# Tuning a minibinder against a CENP-V/GFA domain-containing protein

The target was a CENP-V/GFA domain-containing protein, or possibly one domain of it. Its binding site combined loops, offering backbone groups and small nonpolar surfaces, with strands bearing positively charged and hydrophobic side chains.

Target sequence: MADNNFEKHVFKKDRYSKARGGNSCFLNIFCSSCKSHVALYQKDGPGALIRMYLDRIFAPSNLADLQYKGGSKKNLPNLQCKNCHALIGNPMVYELENRLAFRLVPGAFIKKNSDGMYPPLKS

The starting 68-residue minibinder: HPPPLSPAEEALYRQAVREYREFLARADPSRSREDIKDSFLQQFHAKYLPQYSEADLDRVQYRFWREQ

Modelled complex:
């Protein structure tokens, strides 16, 4: 196997995934306006997709690396589509777990199940 | 075992059930029920966030997800 441009990710298993029952899935997040890929995201547990925690964004690397950038929401940009610049989410702190996240704008994104591959194969 | 909802959260849960029935009646019937439920909860959470904390709304949405 010599696919140097593609990577298959595996779930993070930690206290956050355990607190939600240990059932995680990967999601591809797309901009609903222009359909461009926004992120590969691990969702832990059931429920609607309200927030994207920074520590659960796997790709692209510029978003995945935000979790390492020194811990304050004031230093985070809004999450915007790279293609059409539509607002996808705003920085927030999820106070219960003290985690940085993007609070997603309802209707601004589409989610589809993923096997953890990045870049995404043809949608 | 999640803690029980407060009386205010119970009322909010019942409100969510009422609003969902109207939302479902207007929804595109070709969409899966899971997608419709997800969309509803996203909008409901955003609508009530100024009045309730993130934690309270999460408790209500998780009960909704489990029971509806």

The binder's second helix lay against target Ala48, Leu49, Ile50, Arg103, Pro106, Phe109 and Lys111. Its third helix ran from target Arg51, Met92, Tyr94 and Arg103 to the loop at Pro46 and Gly47.

All structures and binding outcomes here were computer predictions, not measurements. Each round made one or more swaps in the current lead, the best design up to that point.

## Round 1: Gln42→Leu/Glu54→Tyr/Tyr62→Gln

Binder Gln42 rested on target Pro106 and Phe109, while binder Tyr62 grazed target Pro46. Binder Glu54 formed salt bridges with target Arg51 and Arg103 and touched Met92.

The mutant was classified as strongly affinity-reducing in the prediction and was dropped. It could not be placed reliably on the target. Losing the negative charge beside the arginines was a plausible cause, although the swaps were not tested separately.

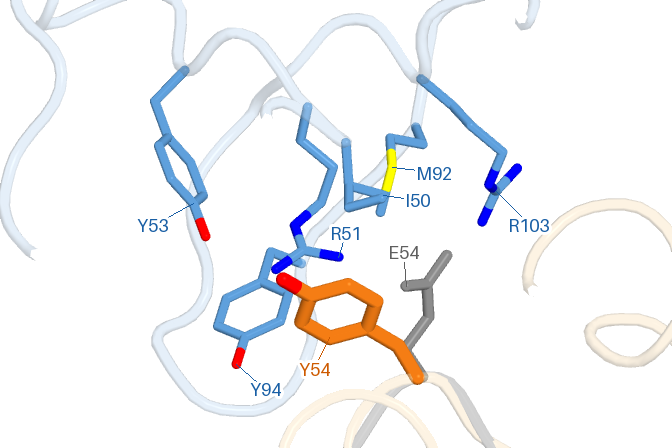
Glu54→Tyr overlaid on the earlier pose, with the old side chain gray, the new one orange and target residues, including Arg51, Tyr94 and Arg103, blue. In every panel, a dashed line is a polar contact in that particular model; only those that persist from model to model count as bonds in the text.

## Round 2: Gln61→Asn

In the third helix, binder Gln61 hydrogen-bonded to the backbone of target Ala48.

The binder bearing Gln61→Asn was predicted to perform like the current lead, which stayed in place. Asparagine kept the hydrogen bond and settled against target Gly47 and Ala48, so the shorter amide apparently did much the same job.

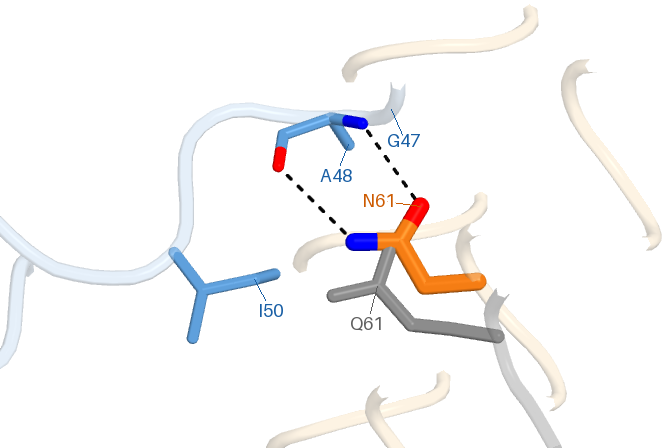
Gln61→Asn beside target Gly47, Ala48 and Ile50.

## Round 3: Gln43→Arg/Glu54→Asp/Trp65→Gln

Binder Gln43 brushed target Pro106, Glu54 paired with the target arginines, and Trp65 covered target Pro46 and Gly47.

For the modelled complex, this variant sharply reduced affinity and was discarded. Binder Arg43 found no steady partner, Asp54 kept the salt bridges, and Gln65 touched only target Gly47. Binder Asp38 also lost its hydrogen bond to the backbone of target Leu49. Removing tryptophan's broad ring from the loop may have mattered, since proline and glycine offer good surfaces for aromatic packing.

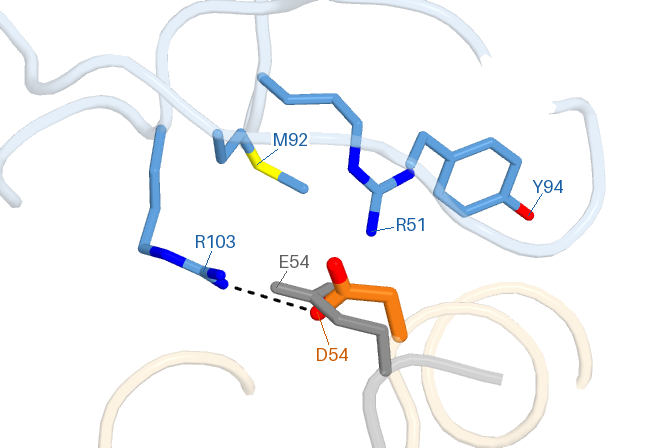
Glu54→Asp with target Arg51, Met92, Tyr94 and Arg103.

## Round 4: Asp58→Tyr

Binder Asp58, in the third helix, made a salt bridge with target Arg51 and a hydrogen bond to target Tyr94.

The prediction classed this swap as strongly affinity-reducing, and the current lead stood. No dependable pose emerged. As a lone swap, it implicated position 58 directly: a bulky neutral ring probably could not replace a small acid beside the arginine.

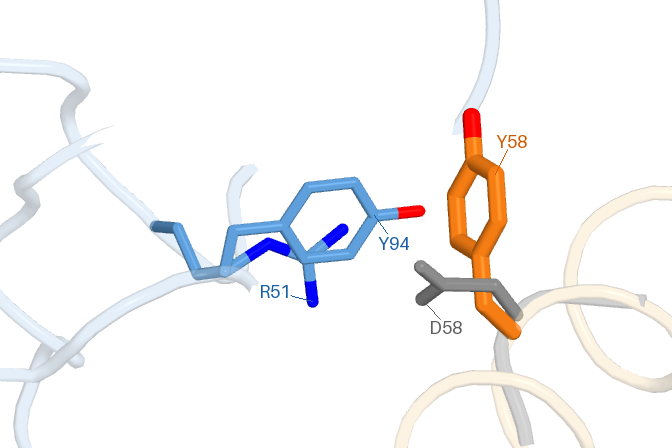
Asp58→Tyr superimposed on the earlier pose, near target Arg51 and Tyr94.

## Round 5: Asp38→Glu

From the second helix, binder Asp38 touched target Ala48 and Lys111, formed a salt bridge with that lysine and hydrogen-bonded to the backbone of target Leu49.

The binder bearing Asp38→Glu outperformed the current lead in predicted binding and replaced it. Glutamate preserved all those interactions. Nearby, binder Gln42 gained a hydrogen bond to the backbone of target Leu49 and lost contact with target Phe109. The extra methylene may have let the helix settle more favorably while keeping the charge paired.

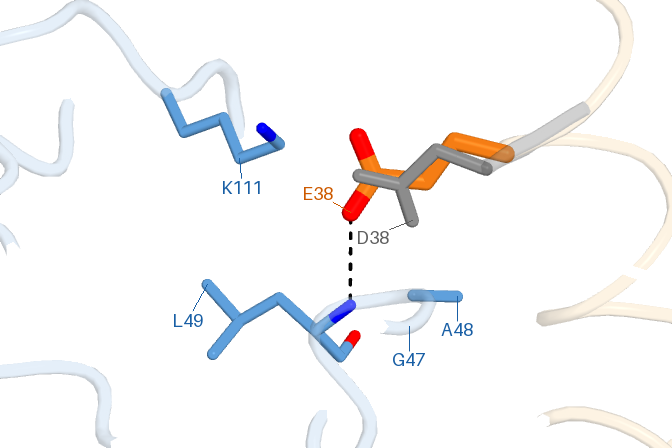
Asp38→Glu among target Gly47, Ala48, Leu49 and Lys111.

## Round 6: Leu49→Ala/Asp58→Ile/Gln61→Leu

The binder's own Leu49 leaned on target Arg103, its Asp58 paired with target Arg51, and its Gln61 bonded to the backbone of target Ala48.

In complex with the target, the variant showed a large fall in computed affinity and was set aside. The binder adopted a different pose, with Ile58 against target Leu121, Leu61 skimming target Phe6 and Leu121, and Ala49 unengaged. In light of round 4, losing the acid at position 58 was the likeliest cause.

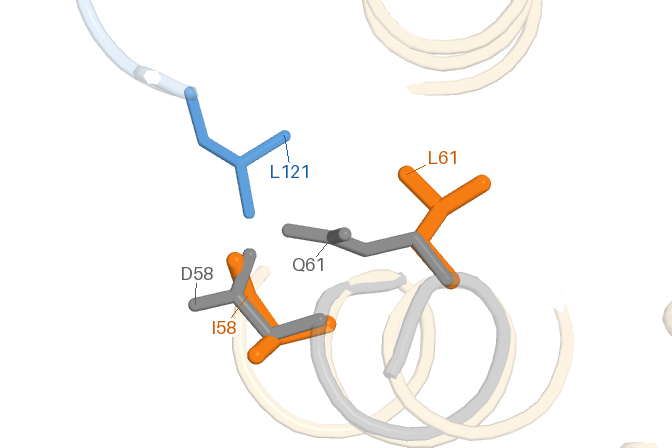
Asp58→Ile/Gln61→Leu near target Leu121, with the old binder overlaid on the new pose.

## Round 7: Glu38→Tyr/Gln42→Gly/Glu54→Trp/Ala55→Ile

Binder Glu38 and Gln42 held the backbone of target Leu49, with the glutamate also pairing with target Lys111. Binder Glu54 bridged the target arginines, while Ala55 lightly touched target Tyr94 and Leu96.

This mutant's predicted classification was strongly affinity-reducing, and it was not kept. Its placement was too uncertain to assign contacts. Replacing acids with large aromatics probably spoiled the charge match, and glycine may have loosened the second helix.

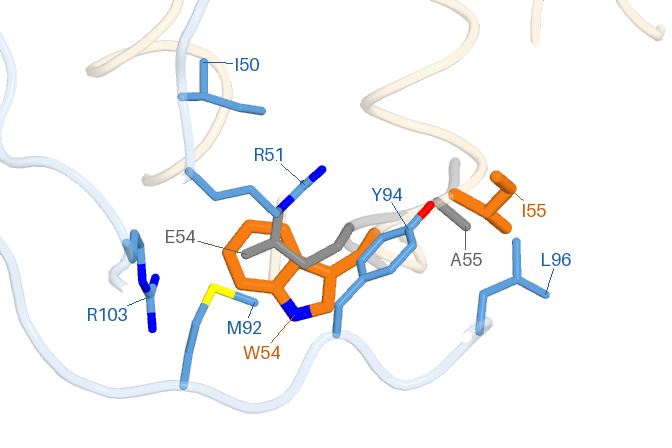
Glu54→Trp/Ala55→Ile with target Arg51, Tyr94, Leu96 and Arg103.

## Round 8: Glu38→Asp/Leu41→Pro/Gln42→Arg/Leu49→Ile

Along the binder's second helix, Glu38 engaged target Leu49 and Lys111, Leu41 touched target Ala48, Gln42 met target Leu49 and Pro106, and binder Leu49 rested on target Arg103.

The binder bearing these swaps was predicted to fall far short of the current lead, which was retained. No trustworthy pose was found. Besides undoing round 5, the swaps introduced a proline, which tends to break helices, and an arginine near a positive surface. Any of these could have contributed.

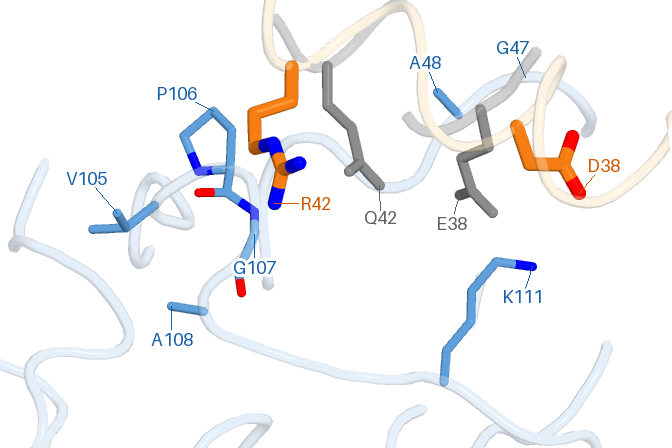
Glu38→Asp/Gln42→Arg placed on the earlier pose, near target Ala48, Pro106 and Lys111.

## Round 9: Glu54→Asp/Gln61→Phe/Trp65→Gln

In the binder's third helix, Glu54 paired with the target arginines, Gln61 bonded to target Ala48, and Trp65 lay over target Gly47 and Ala48.

For the complex, this variant was computed to reduce affinity greatly, so it was dropped. Binder Asp54 retained the salt bridges, but Phe61 made no lasting contact and Gln65 reached only target Gly47, which binder Tyr62 no longer touched. As in round 3, thinner packing over the loop offered a possible explanation.

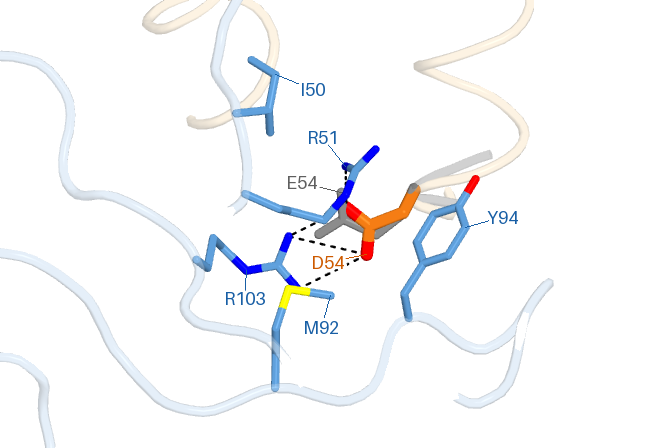
Glu54→Asp beside target Ile50, Arg51, Met92, Tyr94 and Arg103.

## Round 10: Glu38→Ala/Leu41→Lys/Gln42→Glu

Binder Glu38, Leu41 and Gln42 together gripped the target loop at Ala48 and Leu49, and reached target Lys111 and Pro106.

The mutant was classed as strongly affinity-reducing in the calculation, leaving the current lead unchanged. It had no reliable bound arrangement. Alanine could not supply glutamate's salt bridge or side-chain hydrogen bond, and the new charges probably suited the uncharged loop poorly.

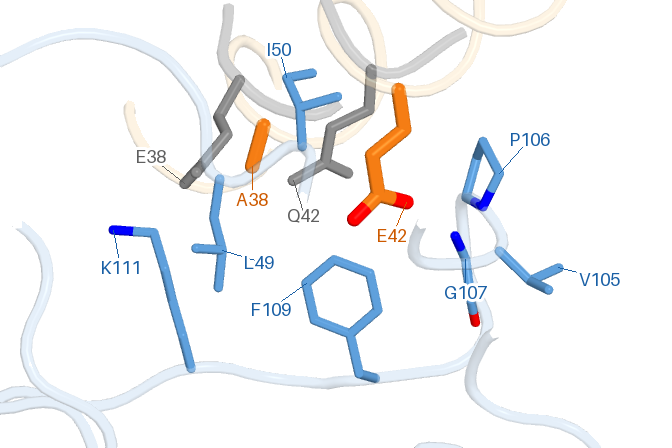
Glu38→Ala/Gln42→Glu overlaid on the earlier pose, with target Leu49, Pro106, Phe109 and Lys111.

## Round 11: Val17→Leu/Lys47→Arg/Tyr62→Leu

Binder Val17, in the first helix, and Lys47, in the second, had no steady target contacts. Binder Tyr62 sat against target Gly47.

The binder bearing these swaps was predicted to outperform the current lead, and all three were carried forward. Binder Leu62 now met target Pro46, as did binder Trp65, while Leu17 and Arg47 remained unengaged. Better nonpolar coverage of the proline was a reasonable explanation, though the other swaps might have helped within the binder.

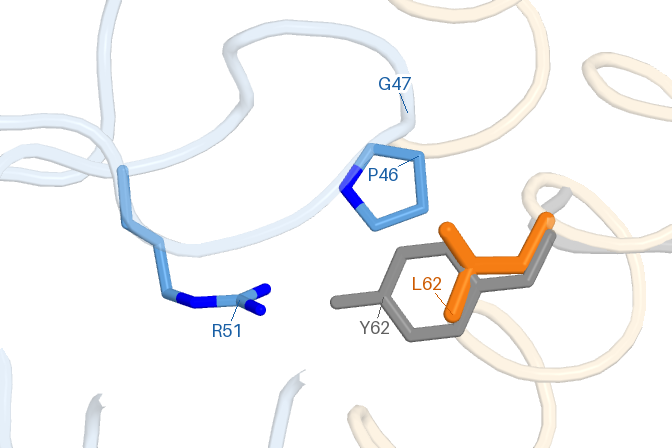
Tyr62→Leu near target Pro46, Gly47 and Arg51.

## Round 12: Gln43→Tyr/Pro50→Ser/Asp56→Ser/Gln61→Thr

Binder Gln43 only grazed target Pro106, and Gln61 bonded to the backbone of target Ala48. Binder Pro50 and Asp56 had no regular partners on the target.

In the modelled complex, this variant enhanced affinity and became the current lead. Binder Tyr43 rested against target Pro106, while Thr61 and the serines made no steady contact. Binder Glu54 traded packing on target Met92 for Arg51, and binder Trp65 left target Ala48.

The ring against proline may have helped, as may removing a proline from the binder's helix, but neither was isolated. The hydrogen bond from position 61 appeared dispensable here.

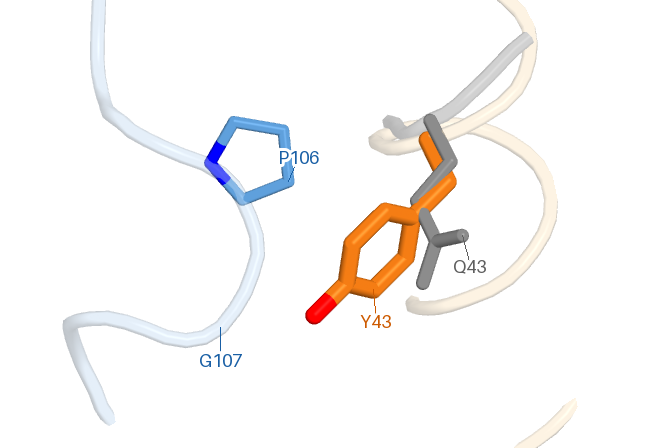
Gln43→Tyr beside target Pro106 and Gly107.

## Round 13: Tyr43→Arg/His45→Tyr/Glu54→Asp

Binder Tyr43 lay on target Pro106 and His45 on target Ile50, while Glu54 formed salt bridges with target Arg51 and Arg103.

The predicted classification was affinity-neutral, and the swaps were not adopted. Binder Arg43 merely brushed target Pro106 and Gly107, and Asp54 kept its bridge to target Arg103 but not Arg51. However, binder Tyr45 stayed on target Ile50 and hydrogen-bonded to Arg51, while binder Ala55 gained contact with target Leu96. Gains may have offset losses. The tolerance of Asp54 here also pointed suspicion toward Trp65→Gln in rounds 3 and 9.

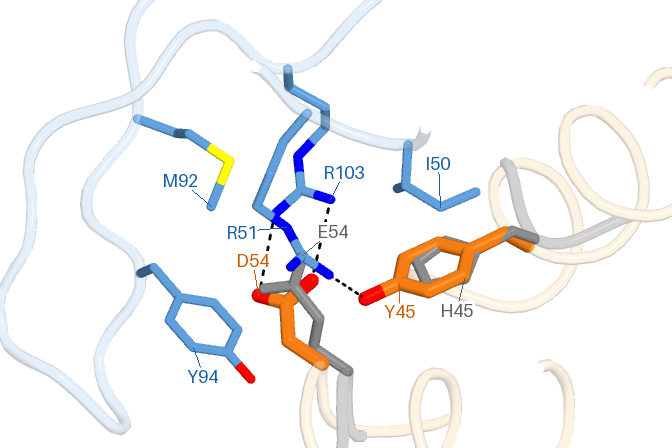
His45→Tyr/Glu54→Asp with target Ile50, Arg51, Tyr94 and Arg103.

## Round 14: Arg66→Ile

Near the end of the third helix, binder Arg66 made only glancing contact with target Pro46.

The binder bearing Arg66→Ile performed like the current lead in the prediction and did not displace it. Isoleucine had no steady partner, although binder Trp65 regained target Ala48. Position 66 seemed too peripheral to matter much.

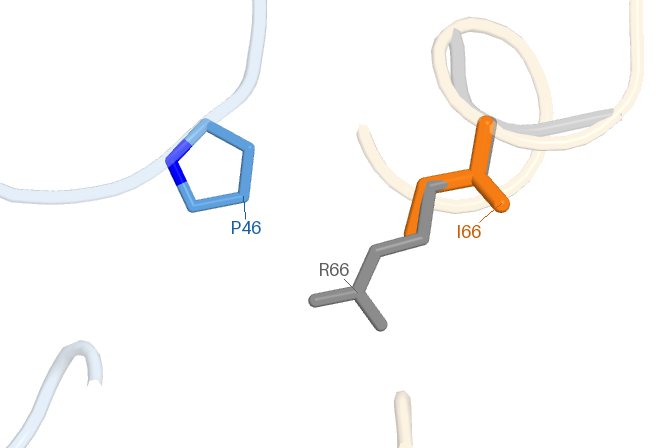
Arg66→Ile near target Pro46.

## Round 15: Glu38→Ile/Gln42→Arg/Tyr43→Val/Trp65→Gln

Binder Glu38 paired with target Lys111 and, with Gln42, bonded to the backbone of target Leu49. Binder Tyr43 covered target Pro106, and Trp65 covered target Pro46 and Gly47.

For the binder on its target, this variant brought a large predicted loss of affinity and was discarded. The pose changed: binder Arg42 bonded to the backbone of target Glu95 and touched Leu96, while the other new residues found no stable contacts. Removing polar anchors and aromatic packing together probably left too little to hold the original arrangement.

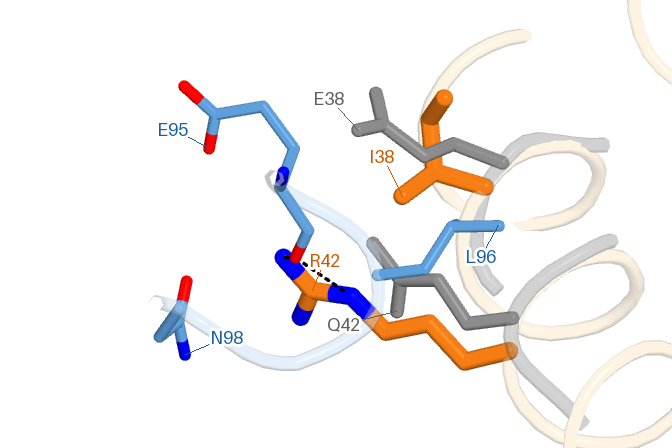
Glu38→Ile/Gln42→Arg with target Glu95, Leu96 and Asn98, the old binder superimposed on the new pose.

## Round 16: Leu49→Ala

Binder Leu49, in the second helix, leaned against target Arg103.

This mutant was computed to be affinity-neutral, so the current lead remained. Alanine gave up the contact, suggesting that it had contributed little. This also made Leu49→Ala a less likely cause of the decline in round 6.

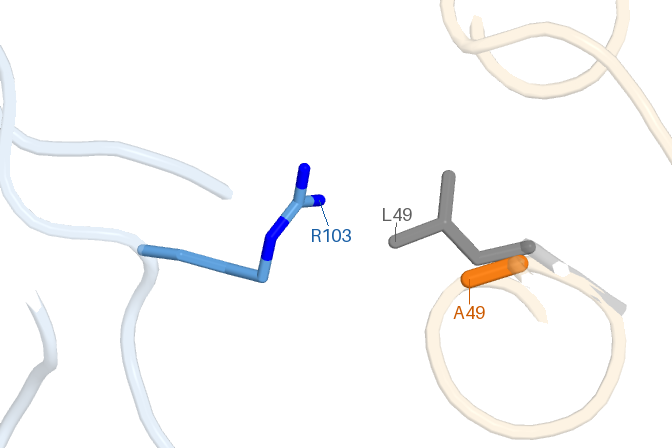
Binder Leu49→Ala beside target Arg103.

## Round 17: Arg66→Asn

Binder Arg66 still sat at the interface's edge, just reaching target Pro46.

The binder bearing Arg66→Asn was expected to bind about as well as the current lead and was not taken forward. Asparagine made no persistent contact, and binder Trp65 exchanged target Pro46 for Ala48. As with isoleucine, the side chain at this position appeared to matter little.

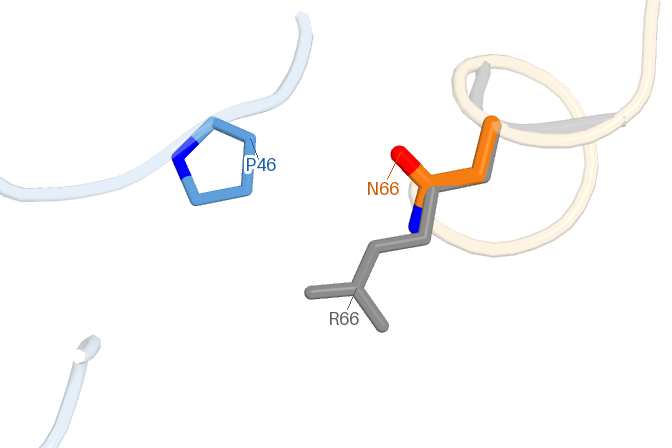
Arg66→Asn near target Pro46.

## The final design

The best design came from round 12: HPPPLSPAEEALYRQALREYREFLARADPSRSREDIKESFLQYFHARYLSQYSEASLDRVTLRFWREQ

It carried Val17→Leu/Asp38→Glu/Gln43→Tyr/Lys47→Arg/Pro50→Ser/Asp56→Ser/Gln61→Thr/Tyr62→Leu. Its predicted binding was far better than the starting design's, and its interface was modelled with confidence.

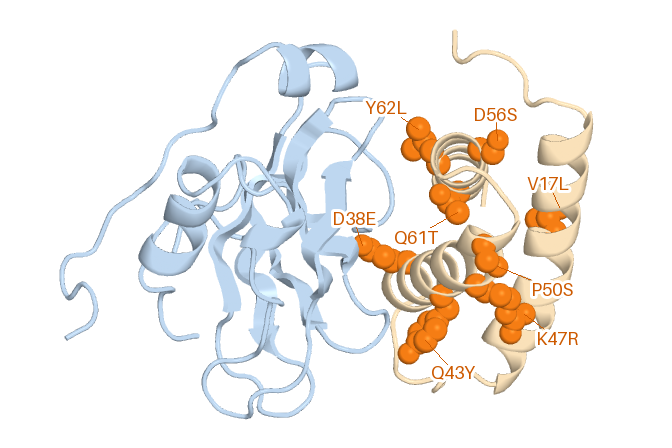
The final complex, with the target pale blue, the binder pale orange and side chains that differ from the start as orange spheres.

## What this target wanted from a binder

The predictions favored acids facing the target's positive charges: binder Glu38 at target Lys111, Glu54 at target Arg51 and Arg103, and Asp58 at target Arg51. Single swaps supported glutamate over aspartate at position 38, and aspartate over tyrosine at 58. Binder Gln42 supplied a neutral amide for the backbone of target Leu49, although it was only ever replaced alongside other residues.

The favored designs also covered the loops with aromatic or nonpolar groups: binder Leu41 on target Ala48, Tyr43 and Ala46 on target Pro106, His45 on target Ile50, and Leu62 and Trp65 around target Pro46. Binder positions 49, 61 and 66 tolerated some change.

The predictions argued against replacing the acids with hydrophobic residues. More tentatively, because the swaps came in groups, they disfavored glutamine at binder position 65, charges at 41 or 42, and proline or glycine in that stretch of the second helix.